Variants of an antibody Fv against dihydroneopterin aldolase

The target was dihydroneopterin aldolase from candidate division MSBL1.

Target sequence: MPKNPQEDPAKEHFDSNTTDRERAIFEGAITLGAIYHQFVGAPIHDPKVLERAMEKTATAQPFTESAEVKITSDSGKKEPPYEYPELTGKMLEIGILAKYGEAQVELGMQYVPELDYPLMFIKTLNP

Starting Fv, numbered sequentially along each chain: VH: QVQLVQSGAEVKKPGASVKVSCKAFGYTFNNDFIHWVRQAPGQGLEWVGWIYPILGFSNYAQKFQGRVTMTRDTSISTAYMELSRLRSDDTAVYYCARENLDQRSLDIWGQGTMVTVSS VL: DIQMTQSPSSVSASVGDRVTIACRASESIGTNLNWYQQRPGKAPQLLIYAASSLQSGVPSRFSGSGSGTDFTLTINSLQPEDFATYYCQQDKGSTSTFGGGTKLEIK

All structures and outcomes were computed predictions, and none was measured in an experiment.

The first round tested heavy p.Asn31Arg in CDR-H1, where the asparagine lay against target His45 and formed a hydrogen bond with it. Predicted affinity was essentially unchanged, so the starting Fv remained the working design. The arginine lost these contacts and only grazed target Asp46 and Val49, which suggested that the hydrogen bond was dispensable.

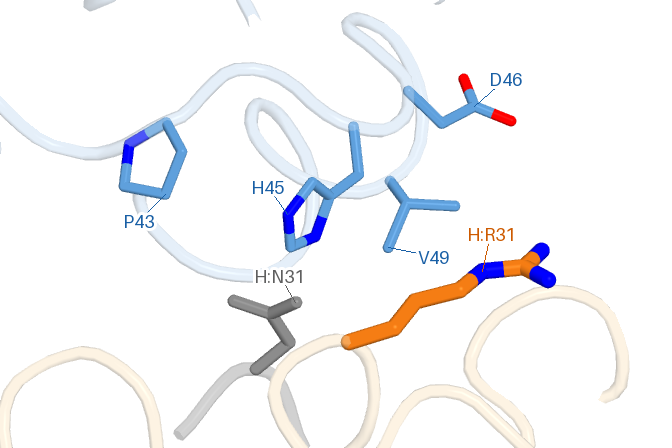
Heavy p.Asn31Arg, with the old side chain in gray, the new one in orange, and target Pro43, His45, Asp46 and Val49 in blue. Here and below, any dashes link polar atoms that lie close in one sampled model; the text goes by what most predictions agree on, which may be fewer bonds.

Heavy p.Leu101Val shortened a CDR-H3 side chain that rested on Val49 in a target helix. The variant was a better predicted binder and became the working design. Valine touched target Lys48 and Arg52 as well as Val49, and salt bridges appeared between heavy Asp102 and target Lys48 and between light Lys92 and target Glu65. A compact, branched hydrophobic residue may have let the loop settle more closely against the helix, with effects reaching beyond the replacement itself.

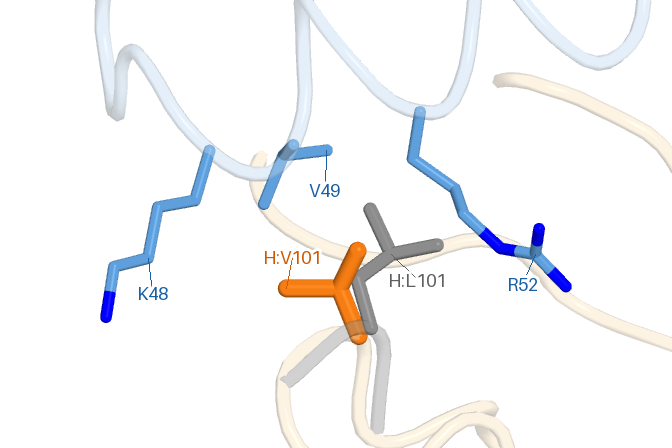
Heavy p.Leu101Val beside target Lys48, Val49 and Arg52, with the old binder superimposed on the new pose.

In CDR-H1, heavy p.Asn30Thr replaced an asparagine in contact with target His45. It was expected neither to help nor to hurt, and was not kept. Threonine preserved the contact and added a hydrogen bond to the histidine. Such a bond may bring little net gain, because both partners must give up bonds to water.

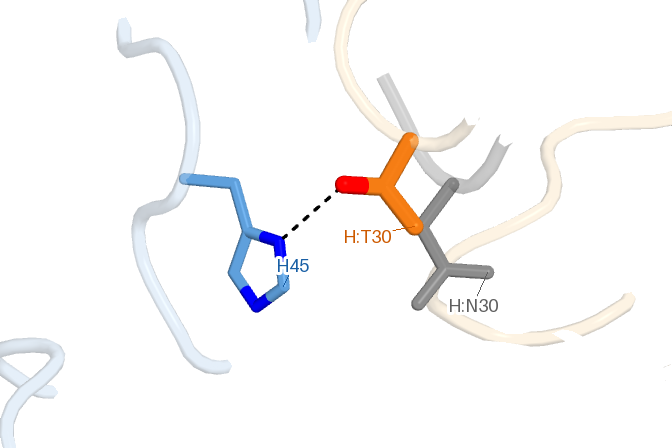
Heavy p.Asn30Thr beside target His45.

The next round introduced heavy p.Arg104Tyr in CDR-H3. The arginine formed a salt bridge with target Glu55, while also pressing against the like-charged target Arg52. Predicted affinity decreased, and the arginine was retained. Tyrosine still touched Arg52 but could not form the salt bridge, whose loss apparently outweighed any relief from repulsion.

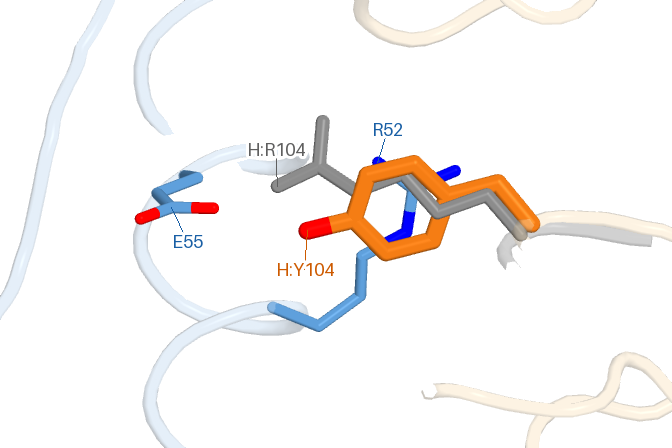
Heavy p.Arg104Tyr with target Arg52 and Glu55.

Heavy p.Val101Glu placed a negative charge where valine had contacted target Lys48, Val49 and Arg52. The variant underperformed the working design by a wide margin in silico and was set aside. No reliable pose emerged, so the glutamate's contacts could not be assigned. Despite the two basic neighbours, the site probably called for nonpolar contact, which the hydrocarbon stems of lysine and arginine can provide.

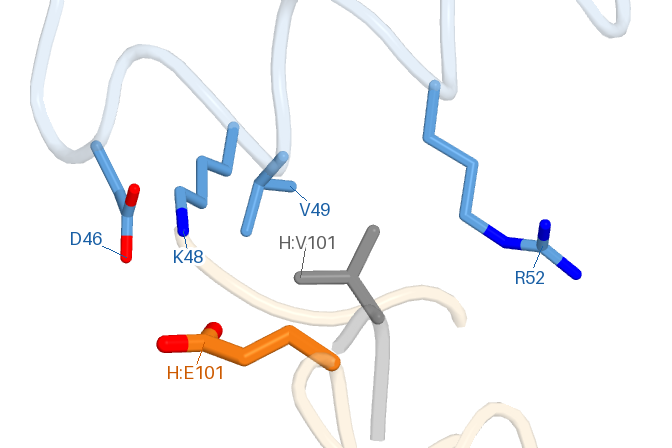
Heavy p.Val101Glu with target Asp46, Lys48, Val49 and Arg52.

In CDR-H2, heavy p.Ile54Leu altered a residue lying against Pro43 and His45 in a target loop. The two designs performed about equally in silico, and isoleucine stayed. Leucine reached the same partners, suggesting that this patch was indifferent to where the side chain branched.

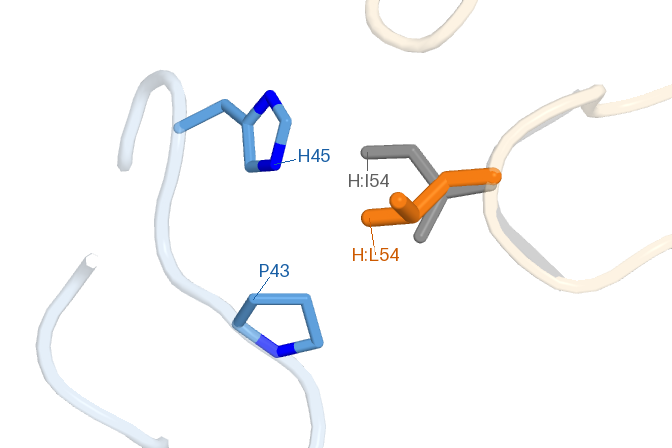
Heavy p.Ile54Leu beside target Pro43 and His45.

Heavy p.Val101Asp exchanged the valine touching target Lys48, Val49 and Arg52 for a short acidic residue. Predicted affinity decreased sharply, and valine was kept. As with glutamate, the complex could not be modelled with confidence. The similar result at two side-chain lengths pointed to the charge, perhaps through the cost of burying a carboxylate or through repulsion from target Asp46.

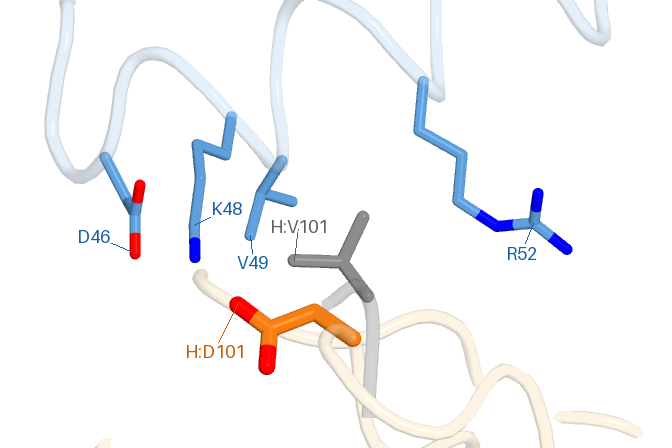
Heavy p.Val101Asp with target Asp46, Lys48, Val49 and Arg52.

Light p.Ser94Asp changed a CDR-L3 serine that sat against target Lys56 and Ala60. This serine was hydrogen-bonded to the backbone of Ala60 and, through its own backbone, to target Thr59. The replacement was expected to hurt and was not adopted. Aspartate touched Thr59 and Ala60 but made neither bond, possibly because a carboxylate cannot donate a hydrogen bond as a hydroxyl can.

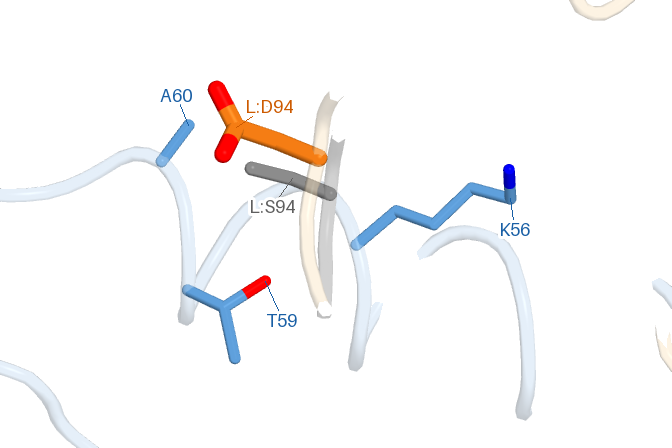
Light p.Ser94Asp with target Lys56, Thr59 and Ala60.

Heavy p.Phe33Trp enlarged a CDR-H1 ring that lay across target Arg52, Ala53 and Lys56. This gave a far poorer predicted binder, and the working design stood. The pose was too uncertain for contacts to be read, but the bulkier indole may have lacked room against the helix.

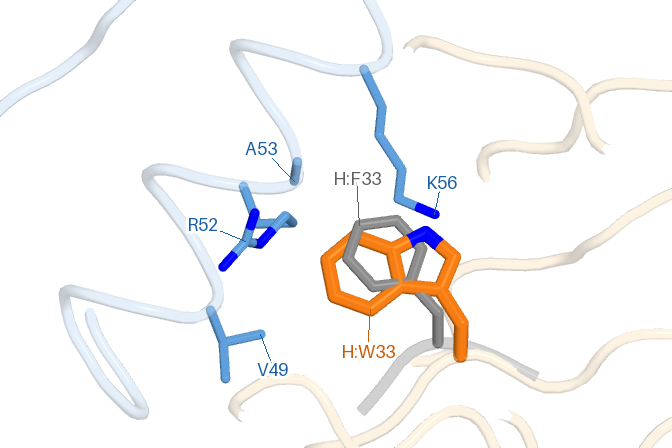
Heavy p.Phe33Trp with target Val49, Arg52, Ala53 and Lys56.

With light p.Ser94Leu, a hydrophobic residue replaced the serine that touched target Lys56 and was hydrogen-bonded to Thr59 and Ala60. The variant underperformed severely in silico and was dropped. It yielded no dependable pose. Leucine, like aspartate, is larger than serine and lacks its hydroxyl, so both results were consistent with a tight site suited to a small hydrogen-bond donor.

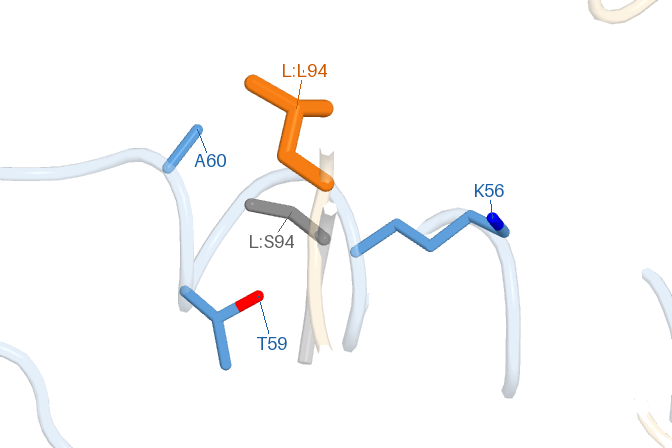
Light p.Ser94Leu with target Lys56, Thr59 and Ala60.

At the adjacent position, light p.Gly93Leu added a side chain where glycine had only brushed target Lys56 and Thr59. Predicted affinity held roughly level, and glycine remained. Leucine rested on Thr59, so there appeared to be room for bulk here but little reward for it.

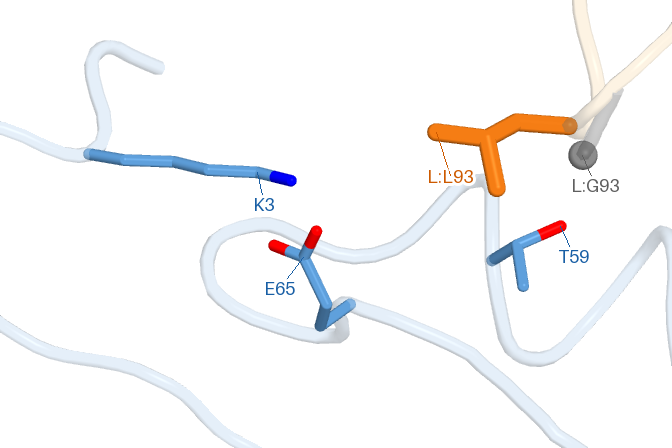
Light p.Gly93Leu with target Lys3, Thr59 and Glu65.

Heavy p.Val101Pro substituted a cyclic residue for the valine lying against target Lys48, Val49 and Arg52. The result was a poorer predicted binder, which was not carried forward. Proline contacted only Val49, as the original leucine had. Nonpolar character alone therefore seemed insufficient, and the ring may have held the loop in a less suitable shape.

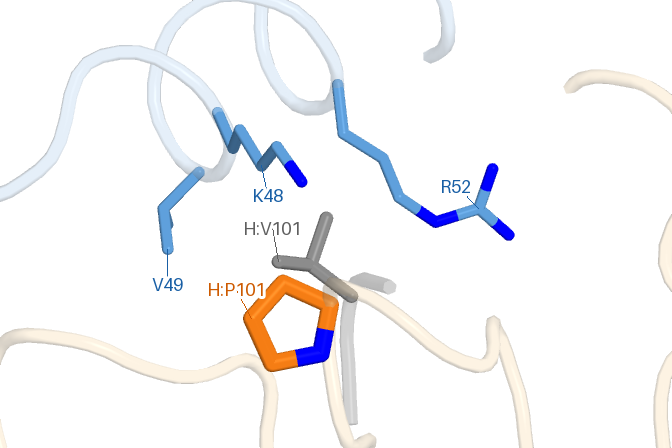
Heavy p.Val101Pro with target Lys48, Val49 and Arg52.

Heavy p.Phe33Ile traded the aromatic ring on target Arg52, Ala53 and Lys56 for a smaller, branched side chain. The variant outperformed the working design in silico and took its place. Isoleucine kept those partners and also reached target Val49. Elsewhere, heavy Tyr52 came into contact with target Phe39, and light Ser94 gained a hydrogen bond to the backbone of target Lys56. Together with the tryptophan result, this suggested that less bulk allowed a closer fit to the helix.

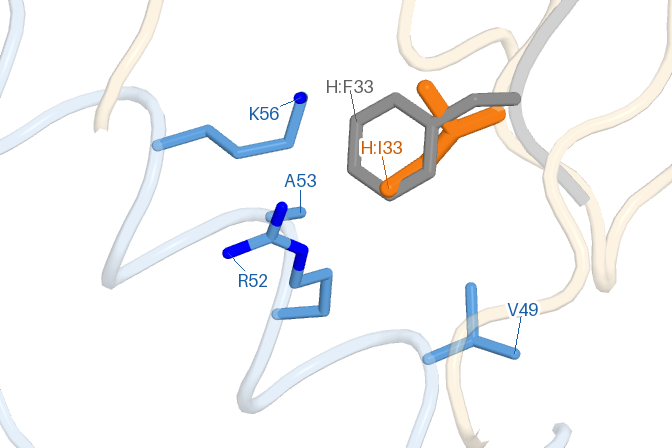
Heavy p.Phe33Ile with target Val49, Arg52, Ala53 and Lys56.

Heavy p.Phe57Ile made the same exchange in CDR-H2, where phenylalanine contacted target Gln38 and Phe39. Predicted affinity increased, and the replacement was kept. Isoleucine touched the same residues, while heavy Glu99 gained close contact with target Lys56. The local contacts did not explain the improvement, although a small shift in the seating of the Fv was possible.

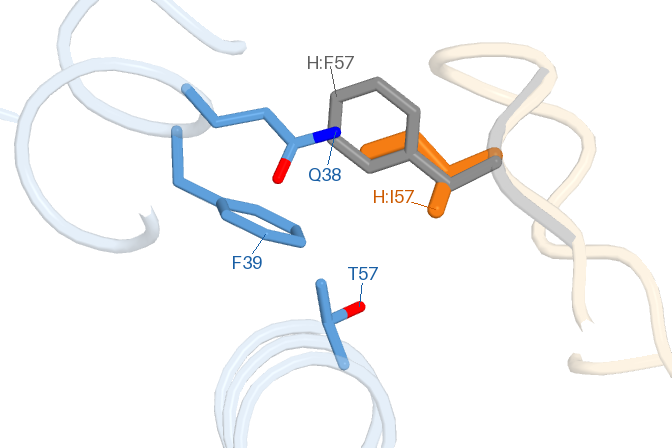
Heavy p.Phe57Ile with target Gln38, Phe39 and Thr57.

The best design overall carried heavy p.Phe33Ile/p.Phe57Ile/p.Leu101Val with an unchanged light chain, and was a far better predicted binder than the starting Fv.

Final sequence: VH: QVQLVQSGAEVKKPGASVKVSCKAFGYTFNNDIIHWVRQAPGQGLEWVGWIYPILGISNYAQKFQGRVTMTRDTSISTAYMELSRLRSDDTAVYYCARENVDQRSLDIWGQGTMVTVSS VL: DIQMTQSPSSVSASVGDRVTIACRASESIGTNLNWYQQRPGKAPQLLIYAASSLQSGVPSRFSGSGSGTDFTLTINSLQPEDFATYYCQQDKGSTSTFGGGTKLEIK

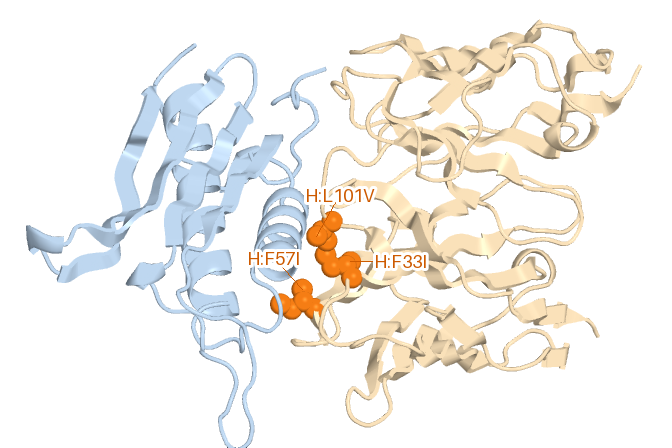
The whole final complex, with the target in pale blue, the binder in pale orange and the side chains that differ from the start as orange spheres.

Taken together, the predictions favored compact, branched hydrophobic residues against the helical surface from target Lys48 to Lys56, namely isoleucine at heavy 33 and valine at heavy 101. They also favored isoleucine over phenylalanine at heavy 57, which joined heavy Tyr52 and Leu55 around target Phe39. Charge pairs complemented this packing in the model: heavy Glu99 and light Asp91 with target Arg52 and Lys56, light Lys92 with target Glu65, and heavy Arg104 with target Glu55. Of these, only the arginine was tested, and it was preferred to tyrosine. Light 94 was best served by a small, hydrogen-bonding serine.

The predictions disfavored acids or proline at heavy 101, tryptophan at heavy 33, and aspartate or leucine at light 94. Heavy 30, 31 and 54 and light 93 each tolerated the one replacement tried, but an added hydrogen bond or contact at those sites did not appreciably raise predicted affinity.